User: The target is a glycoside hydrolase family 97 C-terminal domain-containing protein from Bacteroidota.

Target sequence: MDISKINPNNHSHVNSTLANQLALYVTMYSPLQMAADLPENYDRFPDAFQFIKDVAIDWERSIYVEAEPGQYITIARKAKESQDWYVGNVNGNDGRNSTLSLKFLDEGKSYLATVYMDGPDADYKLNPQSYKIVSGRVDSKTVLKLHSAVAGGYAISIKALNDVQQAKKVKKLKLK

Starting nanobody, numbered sequentially: EVQLVESGGGLVQAGGSLRLSCVASGITLEGSLIAWYRQPPGNERDWVATIFGDIIWYADSVKGRFTVSRDNAKNTLYLQMNSLEPEDTATYYCWDLFRQIWGQGTLVTVSS

Modelled complex:
Amino acid sequence: MDISKINPNNHSHVNSTLANQLALYVTMYSPLQMAADLPENYDRFPDAFQFIKDVAIDWERSIYVEAEPGQYITIARKAKESQDWYVGNVNGNDGRNSTLSLKFLDEGKSYLATVYMDGPDADYKLNPQSYKIVSGRVDSKTVLKLHSAVAGGYAISIKALNDVQQAKKVKKLKLK
Amino acid sequence: EVQLVESGGGLVQAGGSLRLSCVASGITLEGSLIAWYRQPPGNERDWVATIFGDIIWYADSVKGRFTVSRDNAKNTLYLQMNSLEPEDTATYYCWDLFRQIWGQGTLVTVSS
């Protein structure tokens, strides 16, 4: 996809993809600062900005799922007084294919995961607002395979499904 | 305006010490993943050290000689470099992974 069709008039001021920017609400300790940094895109991408409305601001537990110092990091955080988890992945100078195990989730529970990720042609210079959103049921045995662009990433909301009958109605997340 | 500005570089004799600073403006360093990189003359950029929260990582080549710290009140990252060697000669950069920004660099020259 040609970046000129997305941003025909101006060079982008962003240094990362939209999915990477959503992930910052999980990876940074001060998510209110990130809300101030993204106000202009709120009306243009209401489905992607749903993550900002959903994400917690206080955490009871944080797990460094993976890290290569200075190049990428993936963090899972559990919201305070909640069963919900959020995952953020930010990448630097290289695109990556990555594997995310959800083994940090409570055994025996089901969750609704909503994944906000780079689109197949995302590029922080050419197509920074190319994204994809998928959702489905996950549990502690789920493994996701994700592709991220240069300066890309993903954000995931993982909300507990406490009603067993309702959880069975949610289709399993397929992301390979 | 968002930027990172390094300072504190200069000429130093082998065995000496320098302290580099990286001052952030327009953004807050606390809560971000910040790294020091260096680029020796005519070579590729090398990772030196990273700080995120209370966790600090060092490249093997500098471990025990370099120390990273962060002063949140001054919005500043430091690199204390001790026991400098001619191989440490490079332009030193700070890098904010989450915001994908580089500083402009500060030159360190270690003479034998």

Model: Every structure and binding outcome here is a prediction, with nothing measured.

User: What happens with the nanobody mutations G31→D/I55→T/R99→N?

Model: Predicted affinity is much lower, with no reliable binding pose. Originally, G31 in CDR1 grazes target T27, M28 and Y29, I55 in CDR2 rests on target Y64, and R99 in CDR3 lies against target M28. Crowding or lost packing could be responsible, but the mutations cannot be separated.

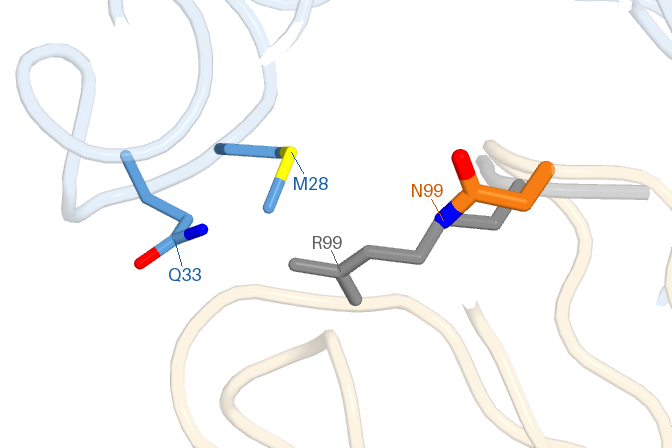
R99→N overlaid on the starting pose near target M28 and Q33, with the old side chain gray, the new one orange and target residues blue. These views use one predicted model apiece and draw its polar contacts as dashes; the text counts only contacts that most of the models share.

User: What about F52→W/L97→F?

Model: Predicted affinity falls steeply, and the complex is not confidently placed. F52 in CDR2 normally meets target Y64, I73 and I75, while L97 in CDR3 fits against target Q71, Y72 and V90. Both replacements are bulkier and may overfill these sites.

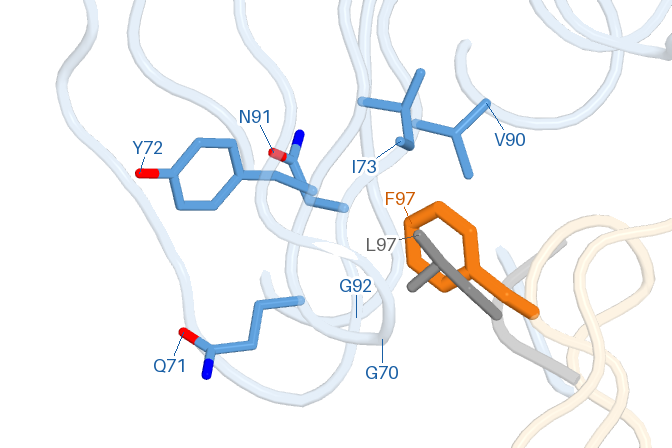
L97→F beside target Q71, Y72 and V90.

User: And G31→P/W57→Y/L97→I?

Model: This gives much lower predicted affinity and no dependable pose. Proline restricts the CDR1 backbone, tyrosine offers less surface than CDR2's W57 lays on target P69, and isoleucine branches closer to the backbone than leucine. Any of these could spoil the fit.

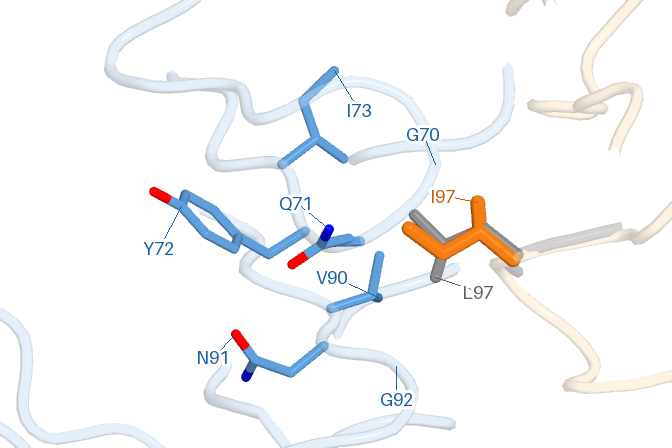
L97→I overlaid on the starting pose near target Q71, Y72 and V90.

User: How does I34→L/L97→T fare?

Model: Predicted affinity is far lower, and the pose is uncertain. I34 in CDR1 has no lasting target contact, so I suspect the smaller, polar threonine at 97, which would cover target Y72 and V90 less well.

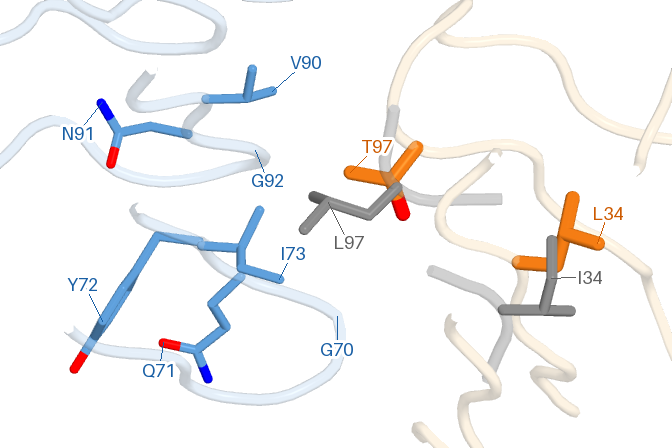
L97→T/I34→L, with target Q71, Y72 and V90.

User: What does G31→F/L97→Y do?

Model: It leaves predicted affinity much lower, without a trustworthy pose. Both mutations put rings where smaller residues sat. Four replacements of L97 have now accompanied large losses, suggesting a site shaped for leucine, though none is tested alone.

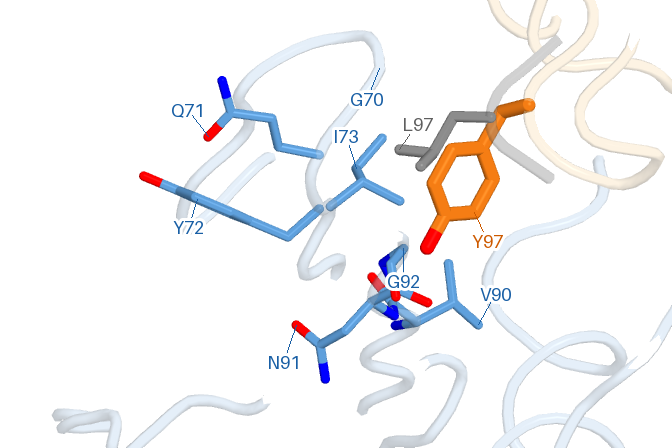
L97→Y near target Q71, Y72 and V90.

User: What about A35→Y/T50→R?

Model: Predicted affinity drops sharply, and no clear pose emerges. A35 in CDR1 just reaches target G70, and T50 in CDR2 sits against target P69. That loop may leave too little room for a ring or a long, charged side chain.

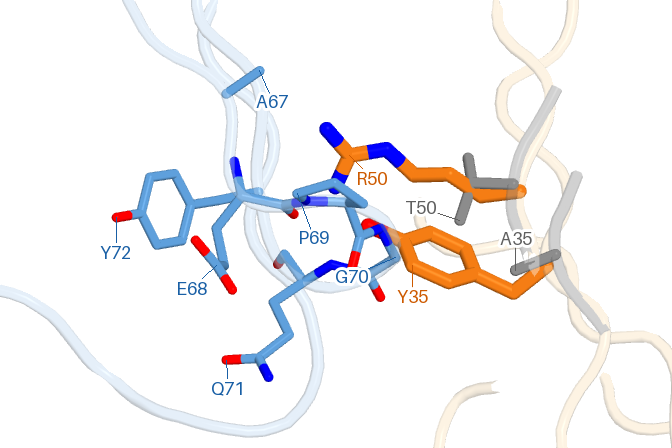
T50→R/A35→Y overlaid on the starting pose beside target P69 and G70.

User: And G53→T/W57→V/F98→N?

Model: Predicted affinity is far lower, with no convincing pose. F98 in CDR3 covers a largely hydrophobic patch of target L24, T27, M28, I73 and V90, a poor match for polar asparagine. Valine also removes the ring over target P69, and threonine adds bulk in CDR2 near target Y29, so the blame may be shared.

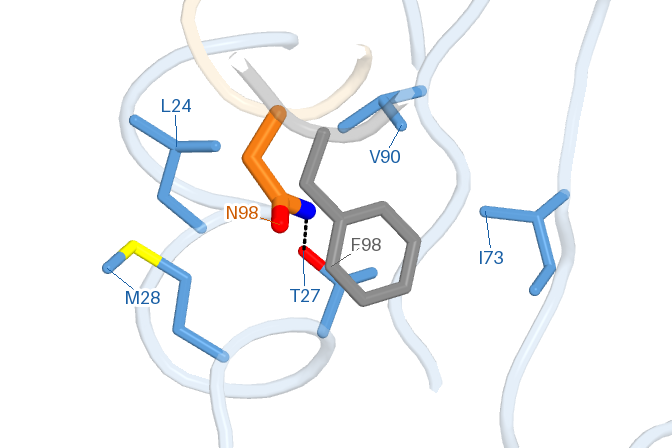
F98→N among target L24, T27, M28, I73 and V90.

User: What comes of F52→Y/I55→T?

Model: Predicted affinity is higher, making this the best design so far. Y52 keeps the ring's contacts with target Y64, I73 and I75, adds packing on T27, and hydrogen-bonds to target R77 and the T27 backbone. T55 still touches target Y64 and now hydrogen-bonds to it, while binder W57 also reaches that ring. Both new hydroxyls seem to find partners without sacrificing packing, though their shares of the gain are unknown.

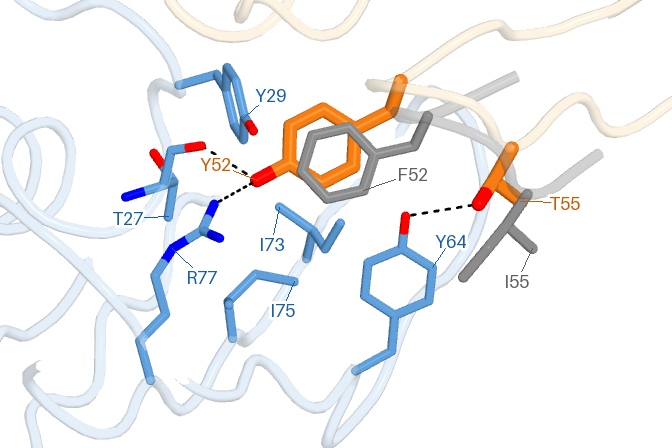
F52→Y/I55→T with target T27, Y64, I73, I75 and R77.

User: Building on that, what about I27→S/R99→K?

Model: Predicted affinity is essentially unchanged, so neither mutation is kept. In CDR1, S27 brushes target Q33, where isoleucine had no stable contact. K99 gives up arginine's packing on target M28 and shows a backbone hydrogen bond to target N15, while binder W95 gains packing on target G70. These shifts may be minor or may cancel.

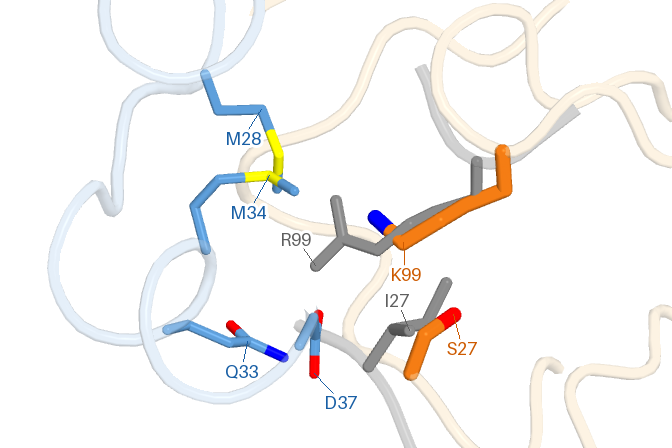
R99→K/I27→S near target M28, Q33 and D37.

User: And G31→L/Y52→P?

Model: Much lower predicted affinity results, with no credible pose. Proline removes the ring and hydroxyl behind Y52's contacts, a likely cause. Leucine might also disturb the backbone hydrogen bond that G31 now makes with target Y29.

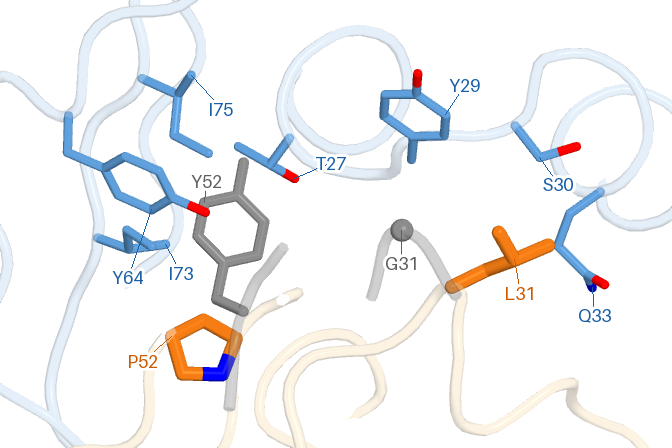
Y52→P/G31→L near target T27, Y29, Y64 and I73.

User: How about W95→A/F98→S?

Model: Predicted affinity is far lower, and the nanobody has no confident placement. Alanine cannot supply the side-chain hydrogen bond that W95 in CDR3 can offer the target G70 backbone. Serine would leave the hydrophobic patch beneath F98 mostly uncovered.

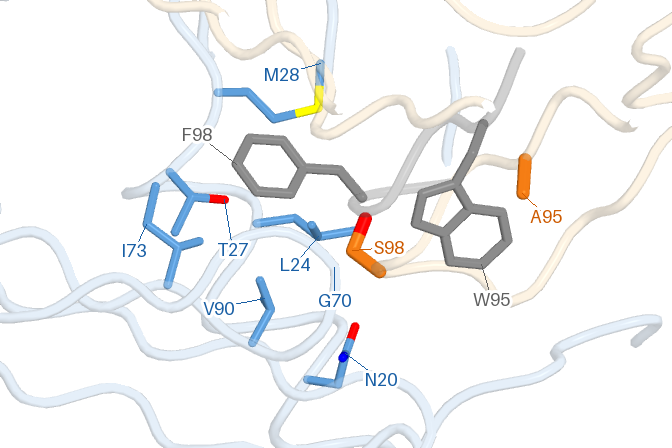
F98→S/W95→A with target L24, M28, G70, I73 and V90.

User: What happens with I34→L/Q100→F?

Model: Predicted affinity rises, and both mutations join the best design so far. At CDR3 position 100, glutamine's hydrogen bond to the target N91 backbone gives way to a ring lying against target N15, G92, N93, Y124 and A151. That broad contact probably explains the gain. L34 still makes no lasting target contact, though an indirect effect is possible.

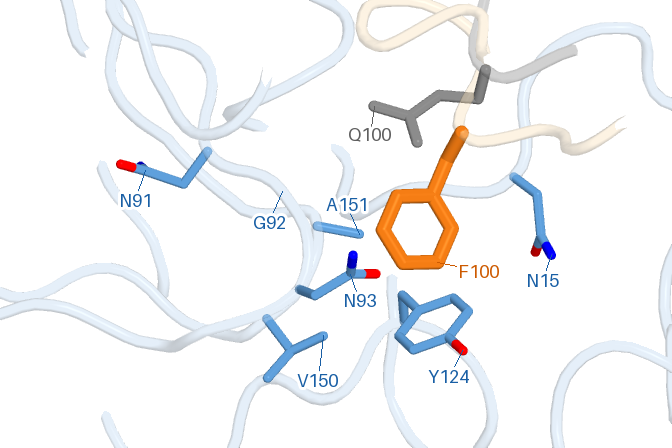
Q100→F among target N15, G92, N93, Y124 and A151.

User: What about E30→K/G31→Q/S32→H in CDR1?

Model: Predicted affinity is lower, so these are set aside. K30 only skims target Y29. Q31 replaces glycine's backbone-to-backbone bond with hydrogen bonds to the target Y29 and S30 backbones and rests on S30, while H32 packs on target M28, which serine scarcely reached.

Binder F100 gains target V150, but T55 loses packing on target Y64, W95 its bond to G70, and L97 its contact with Q71. Those losses may outweigh the local gains.

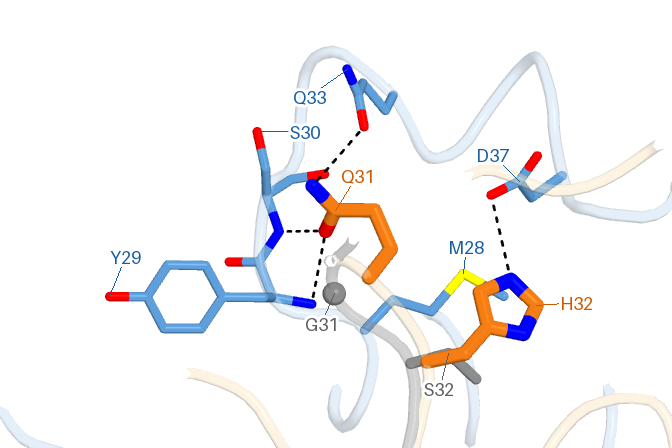
G31→Q/S32→H beside target M28, Y29 and S30.

User: And G31→Q/S32→H/R99→A?

Model: This time predicted affinity is higher, and all three carry forward. Q31 preserves the backbone-to-backbone bond with target Y29, hydrogen-bonds to the S30 backbone and packs on S30. H32 again meets target M28. A99 only brushes target N15, giving up a salt bridge R99 had formed with target D37, and framework Y37 loses its bond to target G70.

The added CDR1 contacts plausibly help. However, this design differs from the previous round's at both 30 and 99, so keeping E30, removing R99 or both could explain the reversal.

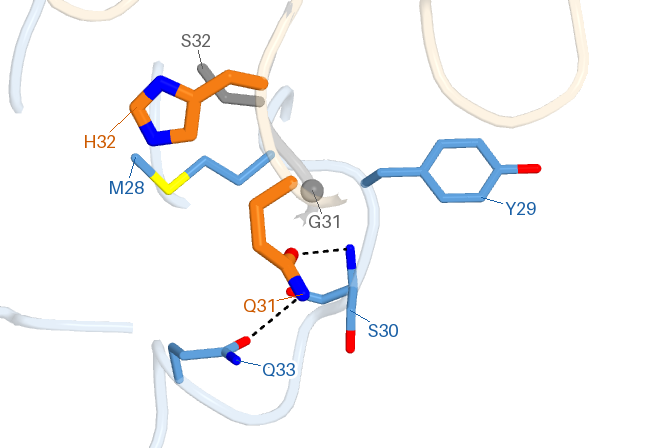
G31→Q/S32→H with target M28, Y29, S30 and Q33.

User: What does Q31→G/W57→M/F98→M do?

Model: Predicted affinity becomes much lower, with no reliable pose. Glycine removes the side chain beside target S30, and flexible methionines replace the rings on target Y64 and P69 and on the L24 patch. Earlier designs dock with G31, so the missing rings are likelier causes, suggesting that hydrophobicity alone is insufficient.

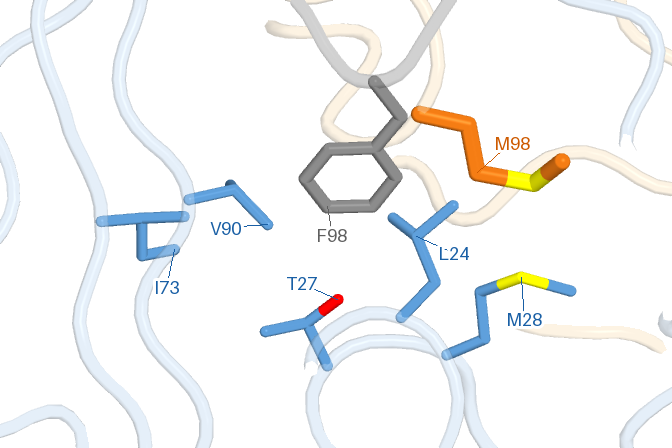
F98→M near target L24, T27, M28, I73 and V90.

User: How does L33→I/D54→S/F100→V fare?

Model: Predicted affinity is far lower. I33 in CDR1 keeps leucine's contact with target I73, and S54 in CDR2, like aspartate, hardly reaches target Y29. V100 retains target N15 and A151 but loses G92, N93 and Y124. Binder W57 also slips off target Y64, and F98 off I73. A new backbone bond from A99 to target N15 apparently cannot offset the reduced packing.

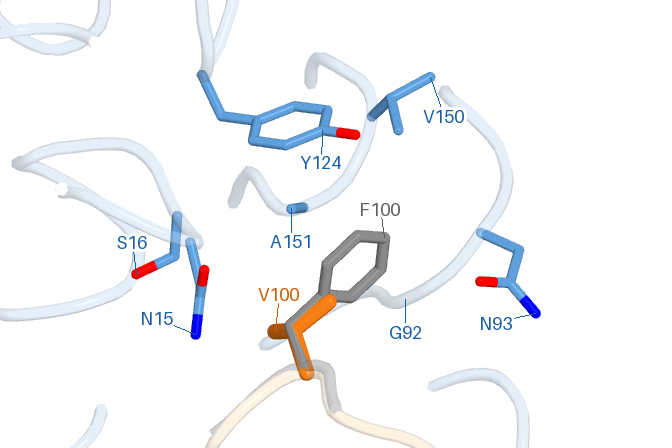
F100→V near target N15, G92, N93, Y124 and A151.

User: And L33→F/F100→I?

Model: Predicted affinity goes down, so neither is kept. F33 adds target P69 and G70 to its I73 contact, and framework Y37 regains target G70. I100 touches target N15 and A151 and bonds to N15 through its backbone, but like valine misses G92, N93 and Y124. Binder Q31 trades its backbone bond with target Y29 for packing, and W57 loses target Y64. Both rounds suggest that position 100 benefits from a ring, though neither isolates it.

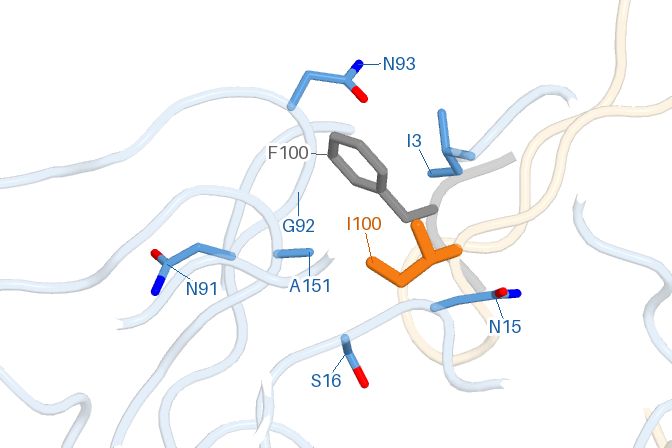
F100→I near target N15, G92, N93 and A151.

User: Which design is best overall?

Model: The one from round 14, carrying G31→Q/S32→H/I34→L/F52→Y/I55→T/R99→A/Q100→F. Its predicted affinity is much higher than the start's, with moderate confidence in the modelled interface.

Final sequence: EVQLVESGGGLVQAGGSLRLSCVASGITLEQHLLAWYRQPPGNERDWVATIYGDTIWYADSVKGRFTVSRDNAKNTLYLQMNSLEPEDTATYYCWDLFAFIWGQGTLVTVSS

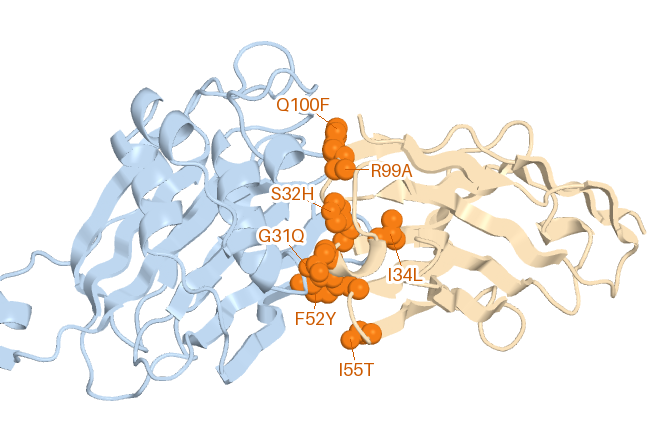
The final complex, with the target pale blue, the nanobody pale orange and side chains that differ from the start as orange spheres.

User: What does this target want from a binder?

Model: The predictions favor closely fitted hydrophobic side chains supported by hydrogen bonds. In CDR3, that means leucine at 97 against target Q71, Y72 and V90, phenylalanine at 98 on the patch around target L24 and M28, and phenylalanine at 100 reaching target Y124. Binder W95 bonds to target G70, while W47, T50 and W57 surround target P69.

Near target Y64, they favor tyrosine at 52 and threonine at 55, which both pack and hydrogen-bond. Binder L33 covers target I73, and Q31 and H32 suit target M28 to S30 when accompanied by E30 and A99. Position 99 needs no positive charge in that setting.

Since every round combines mutations, the cautions are inferences: avoid replacing L97, adding bulk at 35 and 50, putting tryptophan or proline at 52, or removing the rings at 57, 95, 98 and 100.